A nanobody against a helical face of bacterial DNA polymerase subunit beta

The nanobody covers a mostly helical surface of bacterial DNA polymerase subunit beta, where exposed aromatic and aliphatic side chains lie among charged and polar ones and an acidic stretch runs into a loop. All the structures here are models, and every effect on binding is a prediction drawn from them, with nothing measured.

The target sequence, which may be one domain of the protein: MWKRNGLGEKEMKRQEIIRKILENEKNIRDLGVETLFLFGSAVRGDLLPESDIDILVSFAVPADYRKYINLKFFLEEILDRPVDLVMESALKPRIRKKVESEMIRVA

The starting nanobody: QVQLQESGGGTVQPGGSLKLSCSAAPEFDFSSYVMGWFRQAPGQEREFVAGIGKSGRFAYYADSVKGRFTISRDNAMNAVYLQMNSVKAEDTAVYYCAALRRLGLILDPEKYDYWGQGTQVTVSS

Folding the sequences together gives this model.
């Protein structure tokens, strides 16, 4: 008989997001993505039901508006949740340390 | 080959409304495709207007039409729509319906697999 703990429920939510991204890793790479990180409330375990999923992206080549929107739409479709997609190049220095201290690599 | 067919185009006064429809033969399963609307004015390149995911839950709009146009789909009726409200002179164009099999290429007209023939919308007093 297995004991459940509160951390297991938070990890299960994160693992579902990670699984969906991994299942689509080839398509994500084809969209020009070099790395994806999950950060924010989804990592901390306080993601509200209708809240955006915060994702940090680095593209293999400098991204334009098209690449950004195409990836955002793709992620929203596979995750069935709104996505707040942040480019690494647009991350401001003041918040970079906080994001980097909590982020987890998902692709 | 699949043939998408637009309808509902015509002349409309500035500030008015118009609803475009896109349909296909029953063999075409819209639920398998991302659907998009593009437009082309004389002397201009074809531009993205709006796109909608396979389930209809997520839509994306060009900044020039956001808040005025609404894309929707009815997969049971094998149809997609563009509701155009508060139309402006710059909305005058031929409007094209298009279908995209690959998720995530919504803004890329060259990646769309099927296109309609287009329907003219003219905003004129």
């Amino acid at each position: 008989m297995w004991k459940r703990n509160g951390l297991g429920e938070k990890e299960m939510k994160r693992q579902e997001i990670i699984r969906k991204i991994l299942e689509n890793e080839k398509n994500i790479r084809d969209l020009g993505v070099e790395t994806l990180f999950l950060f924010g409330s989804a990592v901390r375990g306080d993601l509200l039901p209708e809240s955006d999923i915060d994702i940090l992206v680095s593209f293999a080549v400098p991204a334009d508006y098209r690449k950004y929107i195409n990836l955002k739409f793709f992620l929203e479709e596979i995750l069935d949740r709104p996505v707040d997609l942040v480019m690494e190049s647009a991350l401001k220095p003041r918040i970079r340390k906080k994001v980097e201290s909590e982020m987890i690599r998902v692709a | 080959q699949v043939q998408l067919q637009e309808s509902g185009g015509g002349t409309v006064q500035p500030g008015g409304s118009l609803k475009l429809s896109c349909s296909a033969a029953p063999e075409f399963d819209f639920s398998s495709y991302v659907m998009g609307w593009f437009r082309q004015a004389p002397g201009q390149e074809r531009e993205f207007v709006a796109g909608i995911g396979k389930s209809g839950r997520f839509a994306y709009y060009a900044d020039s039409v956001k808040g005025r146009f609404t894309i929707s789909r009815d997969n049971a009726m094998n149809a997609v729509y563009l509701q155009m409200n508060s139309v402006k002179a710059e909305d005058t164009a031929v409007y094209y319906c298009a279908a995209l099999r690959r998720l995530g290429l919504i803004l890329d007209p060259e990646k769309y697999d099927y296109w309609g023939q287009g329907t003219q919308v003219t905003v004129s007093s």

Numbering runs sequentially along each chain and follows no antibody scheme. At the start, Val34 in the binder's CDR1 rests against target Phe73. In CDR2, Arg57 forms a salt bridge with target Asp80 and a hydrogen bond to its backbone, Phe58 lies across target Glu76, Asp80 and Arg81, and Tyr60 touches target Ile69 while hydrogen bonding to Tyr65.

In CDR3, Arg102 pairs with target Asp30, and Leu103 meets target Phe74 and Glu77. Binder Ile106 sits against target Phe73, and binder Leu107 against Tyr65, Arg66 and Ile69. Both hydrogen bond through their backbones to target Asn70. Binder Asp108 also bonds to Asn70 and forms a salt bridge with Arg66. Each round alters the current lead, the best design so far.

Round 1 combines Y60R in CDR2 with L107F in CDR3, and predicted binding is about the same. Arg60 gives up the hydrogen bond to target Tyr65, reaches Phe73 and forms a salt bridge with Glu76, but it also approaches the like charge of target Lys72. Phe107 loses the backbone bond to target Asn70, while binder Gly104 gains one and binder Asp108 lets go of Arg66 and Asn70. The gains and losses may offset each other, and neither swap is kept.

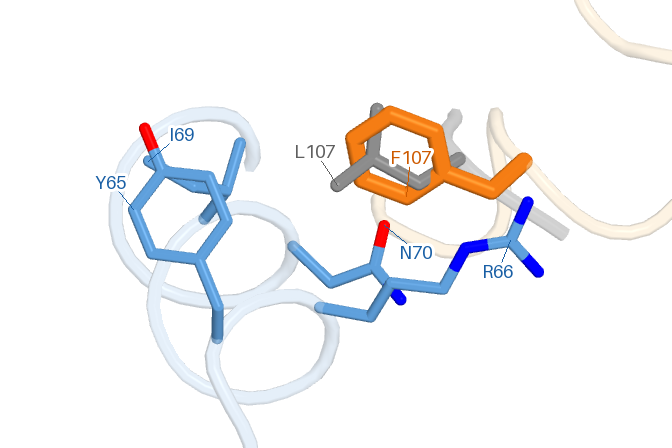
L107F beside target Tyr65, Arg66, Ile69 and Asn70, with the old side chain in gray, the new one in orange and target residues in blue. Dashes in these pictures mark polar contacts in a single prediction; the discussion ignores those that don't recur across predictions.

Round 2 makes I52M and F58Y, both in CDR2, and predicted affinity falls. Binder position 52 only grazes target Phe73 with either side chain. Tyr58 keeps the packing of the old ring and adds hydrogen bonds to the backbone of target Asp80 and Arg81, while binder Arg57 loses its bond to the Asp80 backbone. These contacts do not clearly explain the decline, and neither swap can be singled out. Both are dropped.

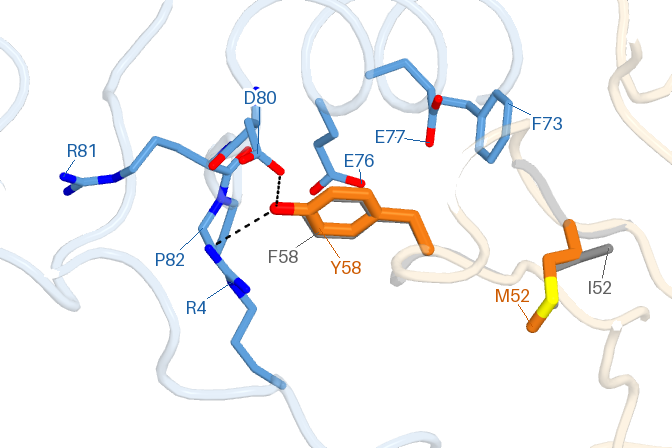
F58Y and I52M, with the old binder laid onto the new pose, near target Phe73, Glu76, Glu77, Asp80 and Arg81.

In round 3, F58K alone gives weaker predicted binding. The lysine lies against target Glu77 and Asp80, giving up the ring's contacts with Glu76 and Arg81, and binder Arg57 again loses its bond to the Asp80 backbone. A positive charge looks suited to this acidic stretch, yet the lysine forms no salt bridge or hydrogen bond, so it probably earns little for the packing it surrenders. The starting design remains the current lead.

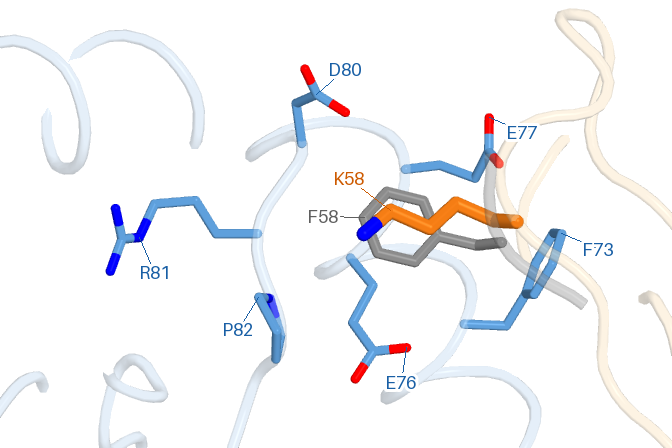
F58K among target Phe73, Glu76, Glu77, Asp80, Arg81 and Pro82.

Round 4 pairs G53L in CDR2 with E110D in CDR3, and predicted affinity falls. Gly53 had only skimmed the target, whereas Leu53 presses against Glu76 and Glu77. Asp110 loses the glutamate's faint contact with target Arg66. Nearby, binder Lys54 gains contact with Glu77, and target Phe73 exchanges binder Val34 for Tyr60. Bulk in place of a flexible glycine may shift how the loops sit, though the swaps are not tested apart. Neither is carried forward.

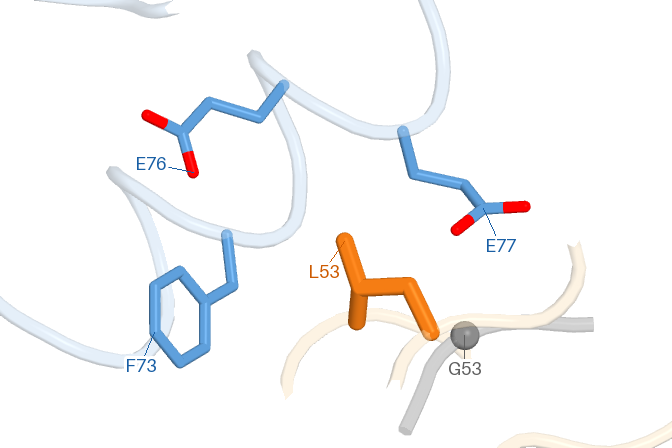
G53L next to target Phe73, Glu76 and Glu77.

With Y60N in round 5, predicted binding is essentially unchanged. The shorter asparagine loses the hydrogen bond to target Tyr65 and keeps only a marginal contact with Ile69. Nothing new makes up for this, which suggests that the tyrosine contributes less than its contacts imply. The current lead keeps Tyr60.

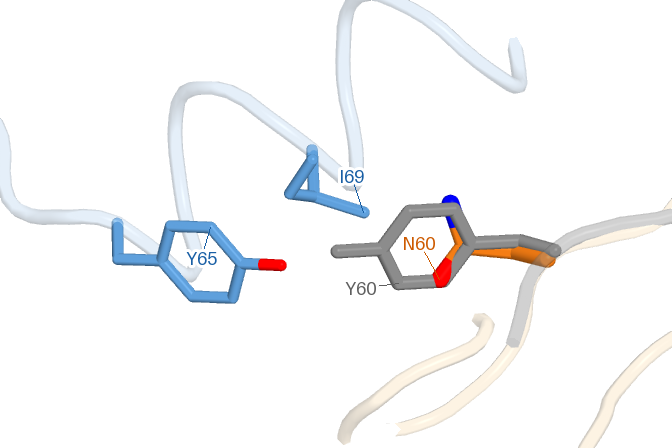
Y60N with target Tyr65 and Ile69.

Round 6 tries L107V, and predicted affinity holds level. Valine no longer reaches target Tyr65, but it retains the packing against Arg66 and Ile69 and the backbone bond to Asn70. Binder Tyr60 moves its hydrogen bond from target Tyr65 to Glu76 and settles against Lys72 and Phe73, while binder Asp108 loses its packing against Arg66. A smaller aliphatic residue appears sufficient here, but the swap is not adopted.

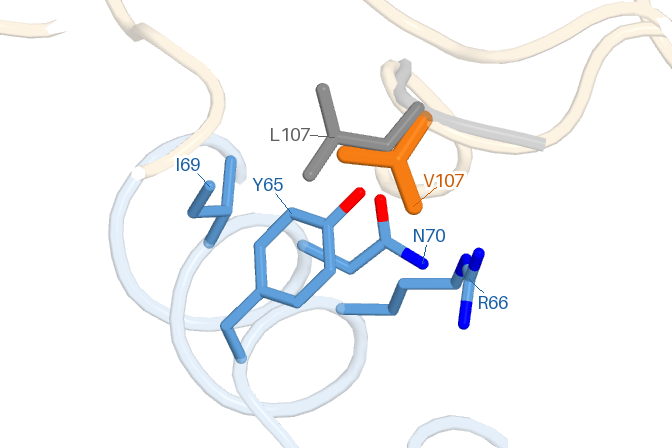
L107V facing target Tyr65, Arg66, Ile69 and Asn70.

Round 7 brings F28L in CDR1 together with F58N in CDR2, and predicted binding is stronger. Binder position 28 has no lasting contact with the target before or after. Asn58 leaves target Asp80 and Arg81, stays against Glu76, and now touches Phe73, hydrogen bonding to its backbone and to Glu77. A compact amide seems well matched to these polar groups, although an indirect contribution from F28L cannot be excluded. Binder Arg57 loses its bond to the Asp80 backbone here too, so that loss alone is unlikely to explain rounds 2 and 3. Both swaps enter the current lead.

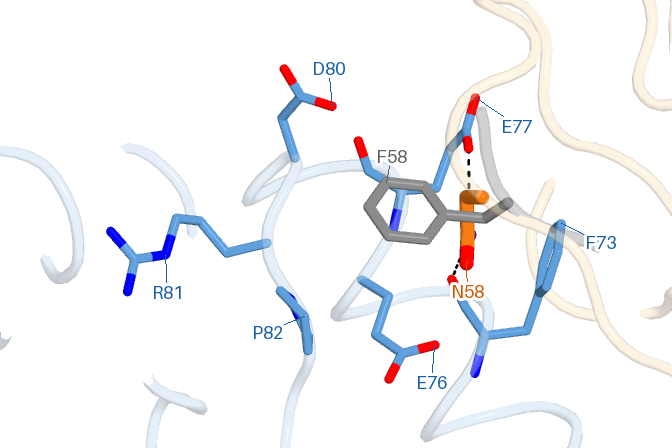
F58N among target Phe73, Glu76, Glu77, Asp80, Arg81 and Pro82.

N58V follows in round 8, and predicted affinity falls. Valine is close to asparagine in size and still lies against target Phe73 and Glu76, but its side chain cannot hydrogen bond to the Phe73 backbone or to Glu77. This single swap suggests that the amide's polar contacts matter beyond its small size. Asn58 stays.

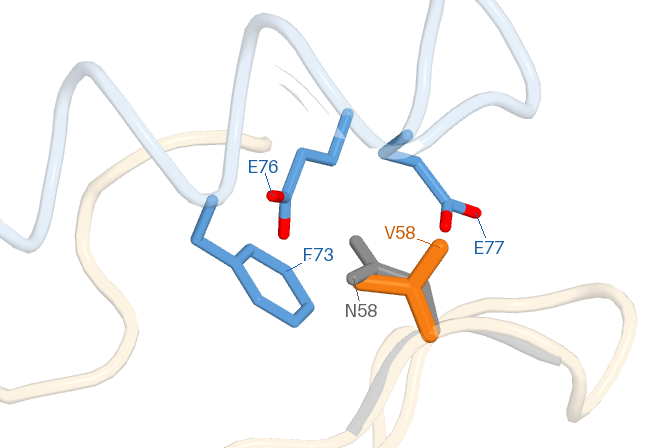
N58V beside target Phe73, Glu76 and Glu77.

Round 9 places L103D and L107I in CDR3, and predicted binding is far weaker. The variant cannot be placed reliably on the target, so its contacts are unknown. In the current lead, Leu103 lies against target Phe74 and Glu77, and Leu107 against Arg66 and Ile69. Aspartate would remove hydrophobic cover and bring a negative charge near Glu77. Since valine was tolerated at 107, L103D is the likelier cause, but this remains an inference. Both swaps are discarded.

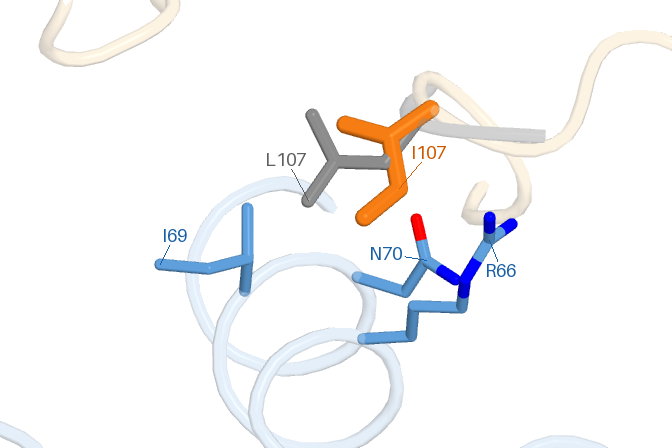
L107I with target Arg66, Ile69 and Asn70.

In round 10, R57S in CDR2 leaves predicted affinity about where it was. The salt bridge to target Asp80 gives way to a hydrogen bond from serine. This loop residue of the target seems to accept a neutral polar partner as readily as a charged one. The current lead retains Arg57.

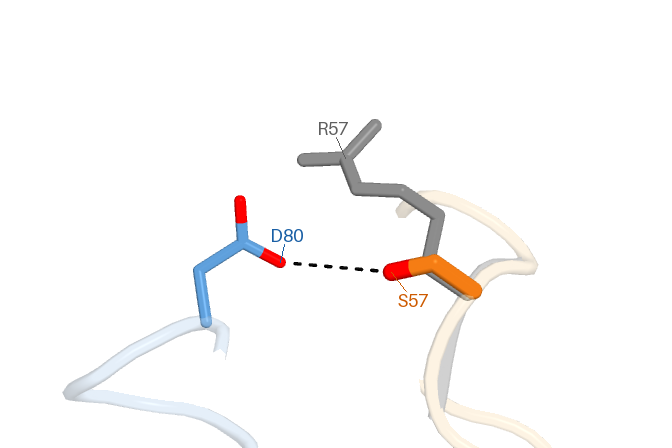
R57S opposite target Asp80.

Round 11 introduces L105Y in CDR3, and predicted affinity rises. Leu105 only brushed target Leu31 and Asn70, whereas the tyrosine settles against Leu31. Its longer, broader side chain probably covers hydrophobic surface that leucine could hardly reach. The gain comes even though binder Asn58 loses its packing against target Glu76, and binder Asp108 its packing against Arg66. Tyr105 joins Leu28 and Asn58 in the current lead.

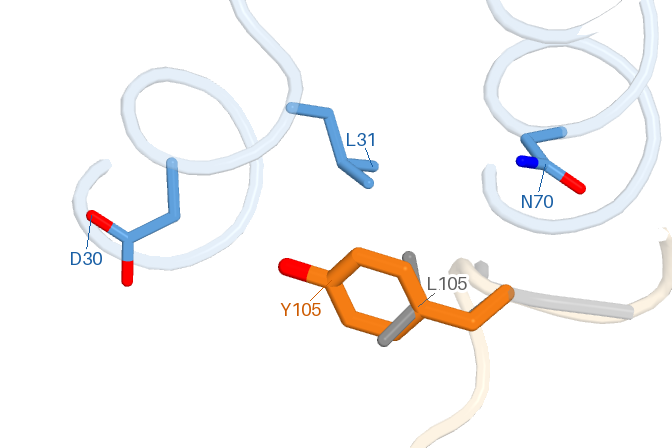
L105Y near target Asp30, Leu31 and Asn70.

With D108Y in round 12, predicted binding is weaker. The aspartate in CDR3 formed a salt bridge with target Arg66 and a hydrogen bond with Asn70, and the tyrosine merely leans on Arg66. Ring packing appears to be a poor substitute for those polar interactions, so Asp108 remains.

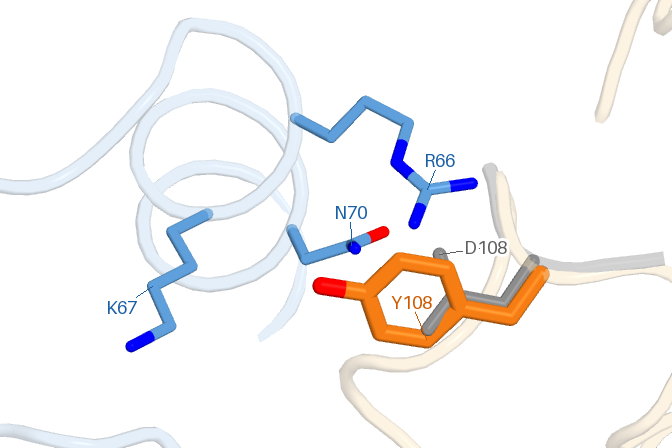
D108Y alongside target Arg66, Lys67 and Asn70.

Round 13 combines Y60F with I106M, and predicted affinity scarcely moves. Lacking the hydroxyl, Phe60 loses the bond to target Tyr65, but it covers Ile69 and Phe73 as the current lead's tyrosine does. Met106 preserves both the contact with target Phe73 and the backbone bond to Asn70. The hydrophobic cover seems equivalent, and neither swap is taken up.

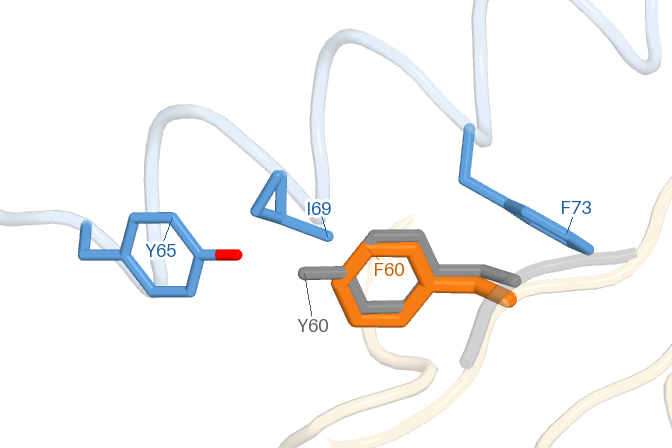
Y60F against target Tyr65, Ile69 and Phe73.

Round 14 makes K54Q in CDR2, with no clear change in predicted binding. Lys54 hydrogen bonded to target Glu77 through its backbone, while Gln54 makes only glancing contact. Binder Leu103 also slips off Glu77, and binder Asp108 regains its packing against target Arg66. The lysine had no salt bridge, which may be why its charge is dispensable. The current lead stands.

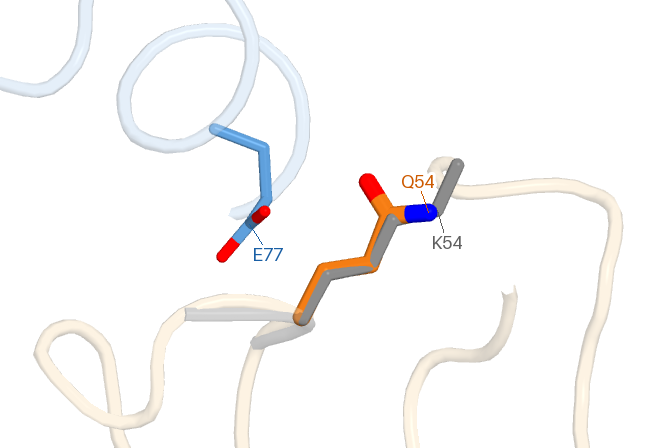
K54Q next to target Glu77.

In round 15, V34Y in CDR1 comes with L107R in CDR3, and predicted affinity falls sharply. No dependable bound arrangement emerges, leaving only the old contacts to reason from. Tyrosine may be too large where Val34 meets target Phe73, and arginine at 107 would put a positive charge beside target Arg66 and the nonpolar Ile69. Either or both could be responsible, and neither is kept.

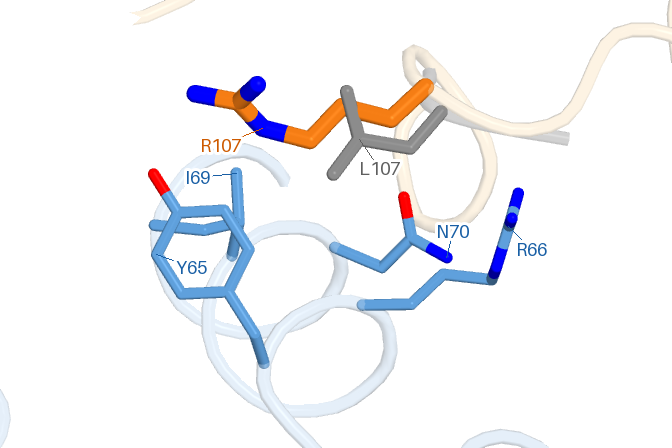
L107R, with the variant laid onto the earlier design's pose, beside target Tyr65, Arg66, Ile69 and Asn70.

Round 16 tests I52T in CDR2, and predicted binding stays much the same. Threonine, like isoleucine, hardly reaches target Phe73. Binder Asn58 loses its hydrogen bond to the Phe73 backbone but keeps the one to Glu77. Read alongside round 8, this hints that the Glu77 bond may be the more useful one. Ile52 is retained.

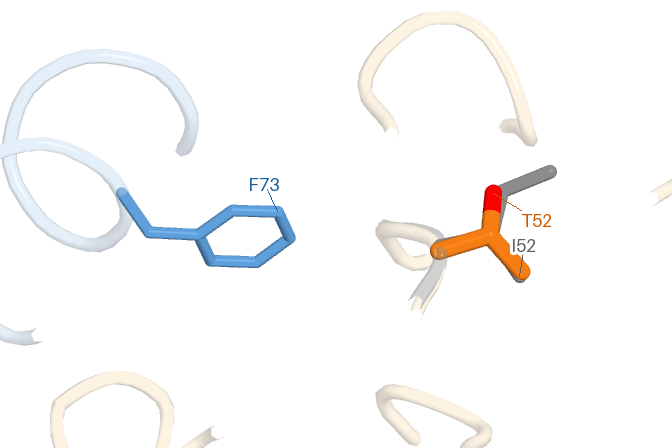
I52T near target Phe73.

Round 17 pairs Y60L in CDR2 with G104R in CDR3, and predicted affinity is roughly unchanged. Leu60 still covers target Ile69 and Phe73 but cannot bond to Tyr65. Where Gly104 made little contact, Arg104 stretches along target Asn27, Asp30, Leu31 and Phe74, with a hydrogen bond to Asn27 and a salt bridge to Asp30. Binder Leu103 loses contact with Glu77. The costs of ordering and desolvating an arginine may cancel its new contacts, or Y60L may mask a gain. Neither swap is carried forward.

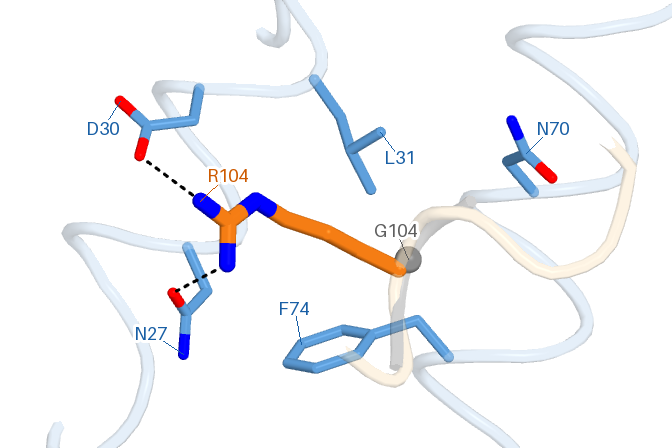
G104R among target Asn27, Asp30, Leu31, Asn70 and Phe74.

The best design overall is the lead from round 11, which carries F28L, F58N and L105Y. Its predicted binding is far stronger than that of the starting nanobody, and its interface is modelled with confidence.

The final sequence: QVQLQESGGGTVQPGGSLKLSCSAAPELDFSSYVMGWFRQAPGQEREFVAGIGKSGRNAYYADSVKGRFTISRDNAMNAVYLQMNSVKAEDTAVYYCAALRRLGYILDPEKYDYWGQGTQVTVSS

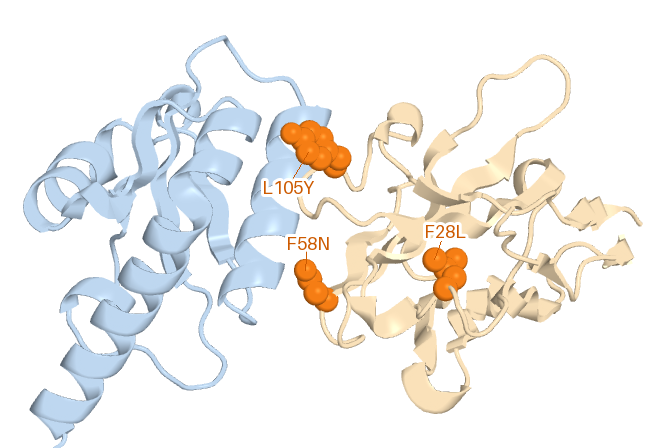
The whole final complex, with the target in pale blue, the binder in pale orange and the side chains changed by F28L, F58N and L105Y as orange spheres.

The predictions favor a binder that covers this target's hydrophobic helical surface and anchors that cover with well-placed polar groups. Binder Val34 and Ile106 meet target Phe73, Leu103 meets Phe74 and Glu77, and Leu107 meets Arg66 and Ile69, with methionine tolerated at 106 and valine at 107. Tyrosine at binder position 105 extends the cover to target Leu31. The polar anchors are the backbones of binder residues 106 and 107 on target Asn70, aspartate at 108 for Arg66 and Asn70, and a small amide at 58 for Glu77 and the Phe73 backbone. Binder positions 54, 57 and especially 60 accept other side chains with little predicted effect.

The predictions argue against lysine or valine at binder position 58 and tyrosine at 108. With less certainty, because these swaps come in pairs, they also disfavor tyrosine at 58, bulk at 34 or 53, an acid at 103 near target Glu77, and a base at 107 near target Arg66.